# Designing a minibinder against RNA polymerase subunit sigma-54

The target was RNA polymerase subunit sigma-54 from unclassified Bacteroidota, possibly a single domain of it.

Target sequence: MGVGAWAGNQSGLAVKYYAASATAYEAMLSREDGQLVALNAHLLREGPVPGSPLAFFAGVGVFAGLLDAGGSRLTFGPSGSAGLNFFSRRFEIFLQAVPHLQLSPTLDARLGLGAGLRYYF

Starting binder: MPKFTPFNPKTLRKAVTLMLKLLAAAVKEAIEEDDDDDDGGPSIAKSLYVSFSFLATALRIIEKEEEEEEEEA

Predicted complex (target, then binder):
């Protein structure tokens, strides 16, 4: 199980649990500049990048959170996750993009981008 | 990938360099249109600079931990 953090236009905690060698569950608790506080859950698949020391990951899931749009409003919807990662010993460094499709209170789209570090137990 | 990978400082630095290059490209796309969105307030650029700092810190942490382990050998 890997526990860590990421930072960018969204930042917060990032946890990953590998269910198989190329399949993982991801949970994230993130904030965006006082606009959104969200909890995400993703199912990720990982694979190699030919000719590169990096690997990639991609997946889908959902988010739920509080949106500051004229007041605290409940927001939720599907979310995605994609990025590149690299492992060294127990550490993982990664770049990640997390698109959110907000279904409530209004239909909207947001994109989280950031870099992170996880430590694996 | 739950298995602990062996440490290779050349590969680690290459991986971090690639990540920094990709992040720089994303920052450029997010901020620098040709116009003068300049420093007026592109918060995305400032936000992604946090990502640069985070990646640099992560590299330093990993290299420091790995150097300590190599002293053991």
């Amino acid at each position: 199980m890997g526990v860590g953090a990421w930072a960018g236009n969204q930042s917060g905690l990032a946890v990953k649990y590998y269910a198989a060698s190329a399949t993982a569950y991801e949970a994230m608790l993130s904030r965006e500049d006082g606009q959104l506080v969200a909890l995400n859950a993703h199912l990720l698949r990982e694979g190699p990048v030919p000719g590169s020391p990096l690997a990639f990951f991609a997946g889908v899931g959902v988010f739920a959170g509080l949106l500051d749009a004229g007041g605290s409003r409940l927001t939720f919807g599907p979310s995605g996750s994609a990025g590149l990662n690299f492992f060294s010993r127990r550490f993982e460094i990664f770049l990640q993009a997390v698109p959110h499709l907000q279904l409530s209170p209004t239909l909207d789209a947001r994109l989280g981008l950031g870099a992170g570090l996880r430590y694996y137990f | 990938m739950p298995k602990f990978t062996p440490f290779n400082p050349k590969t680690l630095r290459k991986a971090v360099t690639l990540m920094l290059k990709l992040l720089a490209a994303a920052v450029k796309e997010a901020i620098e249109e040709d116009d003068d969105d300049d420093d007026g307030g592109p918060s995305i650029a400032k936000s992604l600079y946090v990502s640069f700092s985070f990646l640099a810190t992560a590299l330093r942490i990993i290299e420091k931990e790995e150097e300590e382990e190599e002293e053991e050998a």

All structures and binding changes described here were predicted by a computational model, not observed in experiments.

## The N-terminal loop and helix 2

Round 1 tried T5V/L12M/A58P/E69Y, which was predicted to diminish binding sharply. In the starting binder, loop residue Thr5 hydrogen-bonded to the target backbone at Phe87 and Arg89, and Leu12 of helix 1 lay against target Phe86. On helix 2, Ala58 touched target Leu117 and Glu69 formed a salt bridge with target Arg89. The mutant could not be placed reliably. Proline may have disrupted helix 2, although any of the mutations could have contributed.

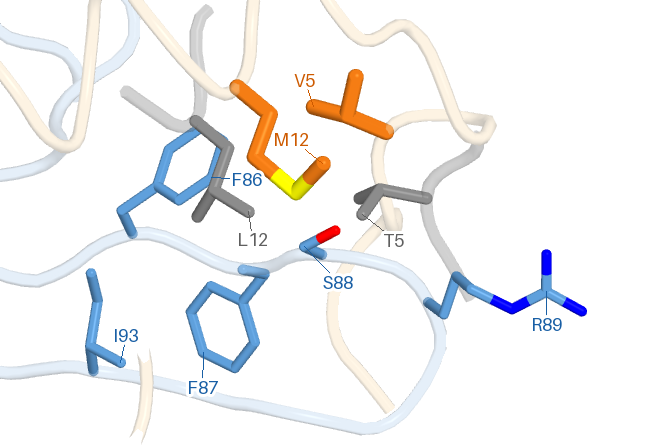
T5V and L12M are shown near target Phe86, Phe87 and Arg89, with old side chains gray, new ones orange and target residues blue. Each close-up shows one of several predicted models, with close polar atoms joined by dashes; the text goes by what most predictions agree on, which may be fewer bonds.

In round 2, P2W/F4L/S47G/A58L made the starting design much less likely to bind, by the model. The binder's Pro2 had rested on target Tyr18, Phe4 on target Arg89 and Arg90, and Ser47 on target Asn9. No dependable complex emerged. Glycine may have loosened helix 2, or leucine crowded target Leu117.

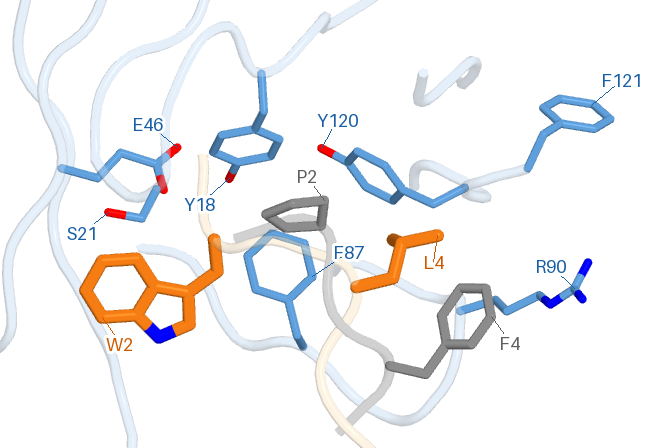
P2W and F4L are overlaid on the earlier design's pose, near target Tyr18, Phe87, Arg90 and Tyr120.

Round 3 introduced F7Y/E65V/E66L, and predicted affinity was higher. The binder's Tyr7 kept the loop's contact with target Arg89, and Val65 stayed against target Phe91. Binder Leu66 gave up a salt bridge to target Arg89 but packed against both that residue and Ser88. Nonpolar side chains plausibly suited the aromatic ring and the arginine's hydrocarbon stem better than glutamates did. This design became the baseline.

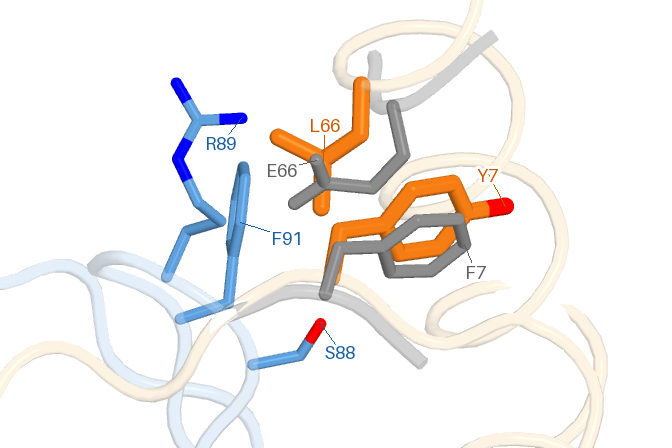
E66L and F7Y are shown with target Ser88, Arg89 and Phe91.

## The helix faces against target Phe86 and Leu117

With A15P in round 4, the modelled interface deteriorated severely. Ala15, in the binder's first helix, had sat against target Phe86, and the mutant found no convincing position. Proline lacks the amide hydrogen needed for helical hydrogen bonding, so a distorted helix was a likely cause.

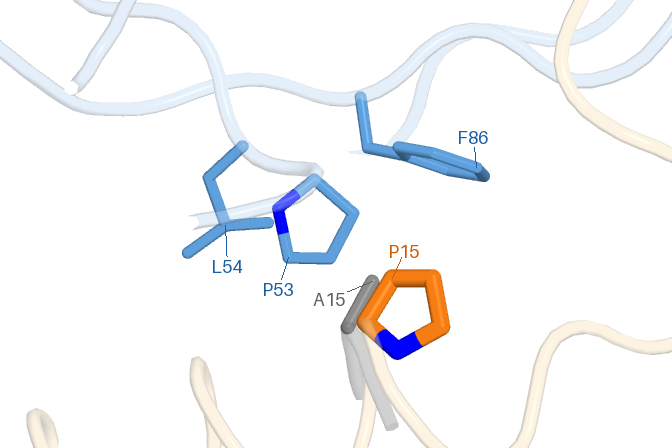
A15P is shown beside target Pro53, Leu54 and Phe86.

A58S, in round 5, left predicted affinity essentially unchanged. Serine touched target Leu117 just as alanine had, suggesting that this helix 2 site had room for a small hydroxyl group but gained nothing from it. The baseline kept alanine.

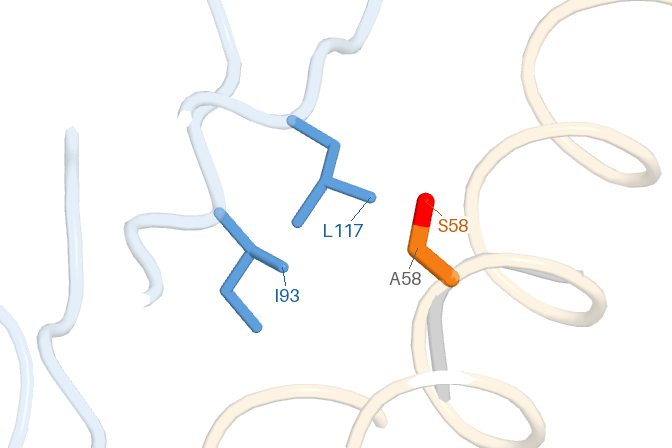
A58S is shown with target Ile93 and Leu117.

Round 6 combined P6E/A15R/M19F/F54L, and predicted affinity was far lower. The binder's Pro6 had no lasting contact, but its Met19 had reached target Leu54, Asn85, Ile93, Phe94 and Leu95. Its Phe54 had covered target Ala5, Ala7 and Ala115 through Leu117. The model could not settle on a binding mode. A bulky charge beside target Phe86, a rigid ring replacing flexible methionine and the loss of an aromatic face were all plausible causes.

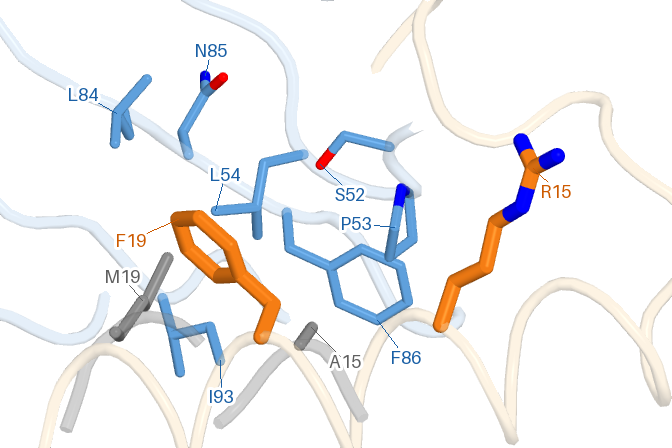
M19F and A15R are overlaid on the earlier design's pose, near target Leu54, Asn85, Phe86 and Ile93.

In round 7, L18M/L22M/S47G/I62P was predicted to diminish binding greatly. On binder helix 1, Leu18 had met target Pro53 and Leu54, while Leu22 met target Leu95. On helix 2, Ile62 had lain against target Phe91 and Leu117. The mutant's placement was uncertain. The methionines preserved nonpolar character, so suspicion fell more on glycine and proline, both poor helix formers.

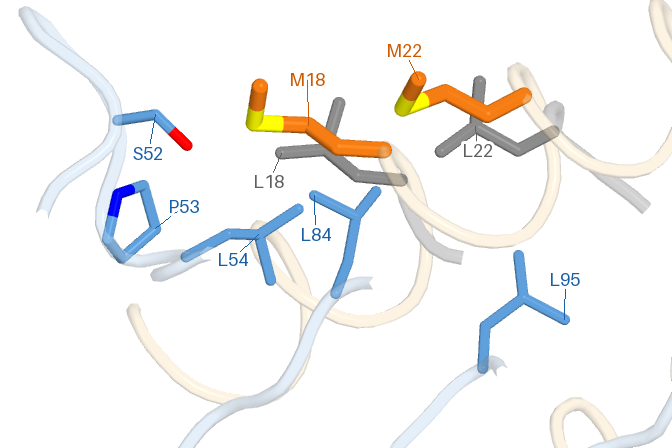
L18M and L22M are shown with target Pro53, Leu54, Leu84 and Leu95.

## Loop and helix contacts along the target's strands

Round 8 tested T5E/L12I/L22I, which was far less likely to bind, by the model. Binder Thr5 had leaned on target Phe87 and shared a backbone hydrogen bond with target Arg89, and the two leucines had met target Phe86 and Leu95. With no trustworthy structure for the mutant, the effect of a new loop charge could not be separated from that of altered branching in helix 1.

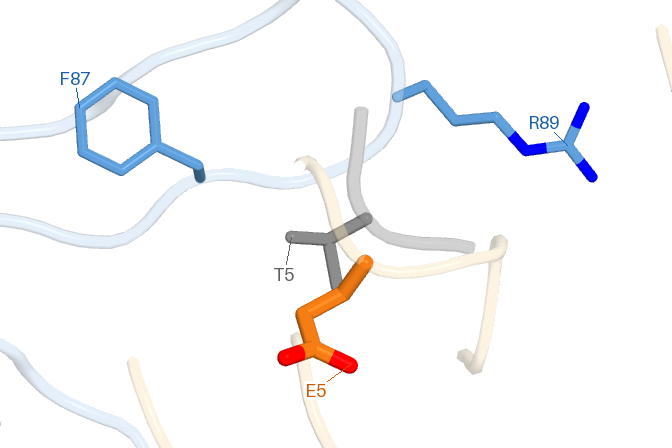
T5E is shown beside target Phe87 and Arg89.

P2H/L22N/A58K followed in round 9, and the modelled interface deteriorated markedly. In the baseline, binder Pro2 nestled among target Tyr18, Phe87 and Tyr120, while binder Leu22 and Ala58 each faced a target leucine. All three mutations put polar or charged groups at largely nonpolar contacts, which may explain why no clear bound arrangement appeared.

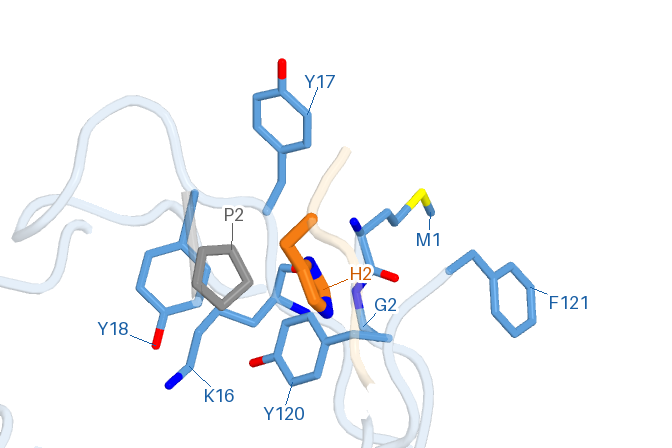
P2H is overlaid on the earlier design's pose, near target Tyr17, Tyr18 and Tyr120.

Round 10 made the single mutation A15M, and predicted affinity was much lower. The alanine's contact with target Phe86 gave way to a poorly defined complex. Methionine is comfortable in helices, so size was the likelier problem. Together with the proline and arginine variants, this suggested that helix 1 approached the target too closely here to accept much more than a methyl group.

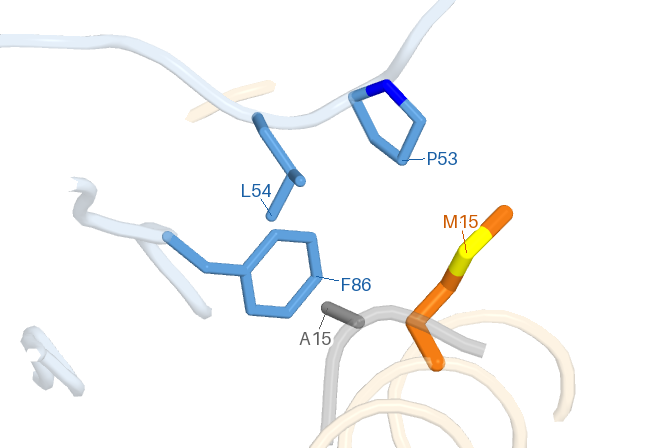
A15M is shown with target Pro53, Leu54 and Phe86.

In round 11, Y7F/S47G/F54V/V65A was predicted to diminish binding heavily. The binder residues replaced had contacted, respectively, the target's Arg89, Asn9, the patch around Ala7 and Gly116, and Phe91. The new contacts could not be assigned. Alanine and glycine leave a strand surface flat and open to an aromatic ring, and valine was probably too small to cover it, though that mutation was not isolated.

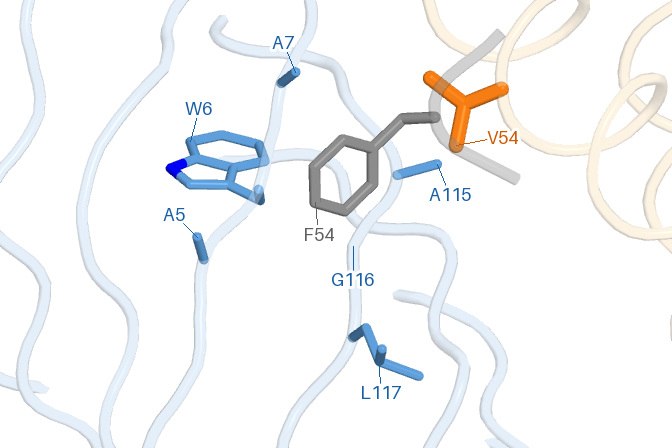
F54V is shown against target Ala5, Ala7, Ala115, Gly116 and Leu117.

## The chain ends and the patch around target Ala7

M1G, in round 12, was predicted to boost binding. The binder's first residue had only grazed target Tyr18, and as glycine it brushed target Ser21 too. Farther away, binder Ile44 gained a contact with target Asn9, and binder Glu70 a salt bridge with target Arg89. The faint local contacts did not explain the gain. The mutation joined the baseline.

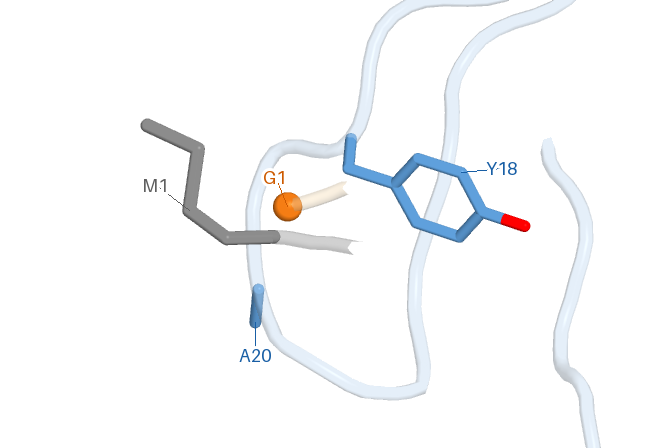
M1G is shown near target Tyr18 and Ala20.

Round 13 brought Y7F/L22M/F54R/E70R, and the model rated it much less likely to bind. No credible placement was found. The mutations facing target Arg89 from the loop and target Leu95 from helix 1 were conservative. However, binder Arg54 brought a charge to the nonpolar patch around target Ala7, and binder Arg70 replaced a salt-bridge partner of target Arg89 with a like charge. Either could have been costly.

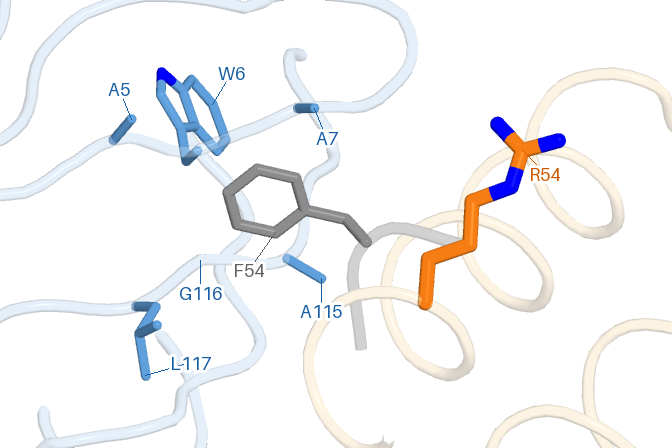
F54R is shown against target Ala5, Ala7, Ala115 and Gly116.

## The surface around target Leu95, Leu113 and Asn9

With T11K/L22V/A30L/A58S in round 14, the modelled interface improved. On binder helix 1, Lys11 kept threonine's contact with target Phe86, Val22 reached target Leu84 as well as Leu95, and Leu30 skimmed target Leu113 where alanine had made no lasting contact. On helix 2, Ser58 touched target Ile93 in addition to Leu117, and binder Leu55 also picked up target Ile93. Because A58S alone had been neutral, the gain probably came from the other mutations or their combination, perhaps through broader nonpolar packing. All four were carried forward.

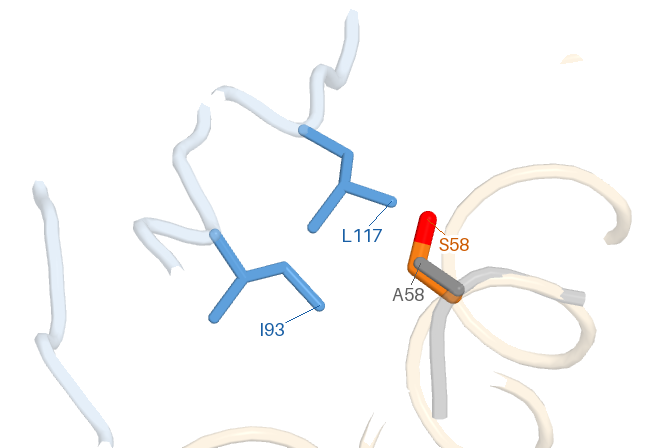
A58S is shown beside target Ile93 and Leu117.

Round 15 applied G40V/S47A/F52N to helix 2, and predicted affinity was higher. Binder positions 40 and 52 made no persistent target contact before or after. Binder Ala47 kept the contact with target Asn9 and added target Leu113, where binder Leu23 also arrived as binder Leu48 withdrew. The binder's Leu30 settled on target Leu111, and its Ser43 hydrogen-bonded to target Asn9. Alanine's nonpolar, helix-favoring character may have helped, consistent with the poor showing of every S47G variant, but it was never tested alone. This design became the baseline.

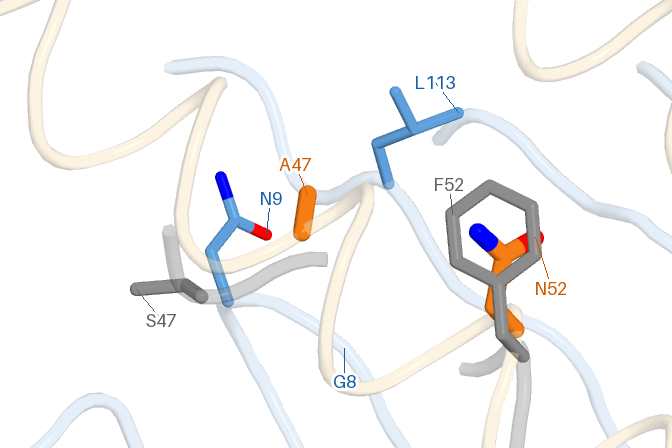
S47A and F52N are shown with target Gly8, Asn9 and Leu113.

In round 16, F4L/V50I/L66W was predicted to diminish binding substantially. Binder Ile50 met target Ala7 and Gly8 as valine had, while binder position 4 shifted from target Arg90 to Arg89. Binder Leu66 had packed against target Ser88, Arg89 and Phe91, whereas tryptophan only grazed the arginine, perhaps being too large for the site. Binder Thr5 gained a hydrogen bond to that arginine's backbone, but binder Lys46 lost its contact with target Asn9. The baseline stood.

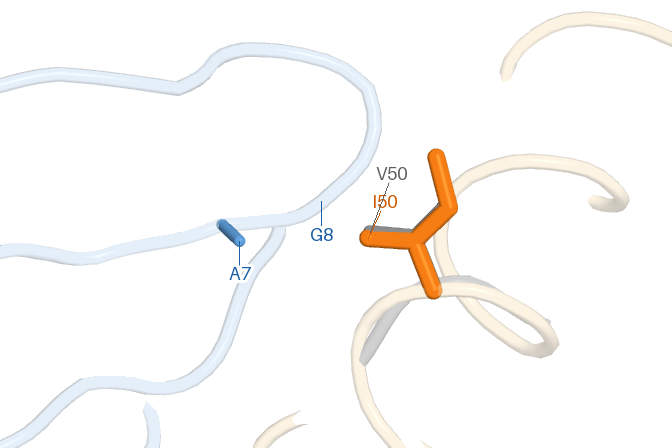
V50I is shown beside target Ala7 and Gly8.

## The whole interface

The best design came from round 15 and carried M1G/F7Y/T11K/L22V/A30L/G40V/S47A/F52N/A58S/E65V/E66L. Its predicted affinity was far higher than the starting design's, and its interface was modelled with confidence.

Final binder: GPKFTPYNPKKLRKAVTLMLKVLAAAVKELIEEDDDDDDVGPSIAKALYVSNSFLATSLRIIEKVLEEEEEEA

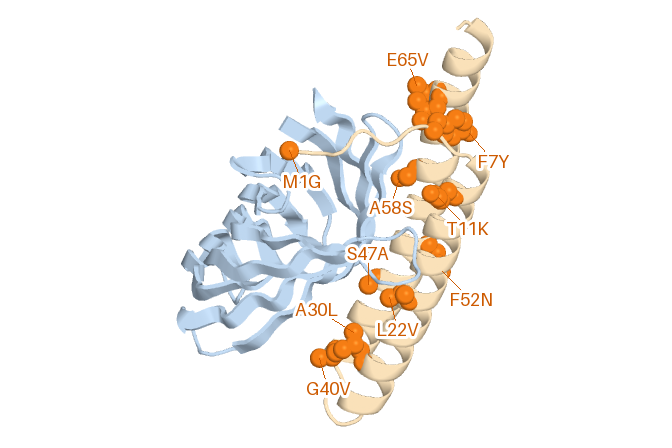
The final complex is shown with the target pale blue, the binder pale orange and the side chains that differ from the start as orange spheres.

The predictions favored two intact helices presenting closely fitted, mostly nonpolar side chains. The clearest preference, from single mutations, was for a small alanine at binder position 15 against target Phe86. Most other preferences were inferred from grouped mutations. On binder helix 1, medium-sized nonpolar residues at 18, 19, 22 and 23 covered the surface around target Leu54 and Leu95. On helix 2, the favored residues were alanine at 47, a flat phenylalanine at 54 over the target's alanine and glycine patch, alanine or serine at 58, and aliphatic side chains at 62, 65 and 66 around target Phe91.

Polar contacts were favored at target Asn9, met by binder Ser43, and at target Arg89, held by the backbone of binder Thr5 and by binder Glu69 and Glu70. The binder's loop kept rings at positions 2, 4 and 7. The predictions argued against proline within either helix, glycine at binder position 47, extra bulk at 15, 58 or 66, charge on the flat nonpolar patch, and a positive residue facing target Arg89.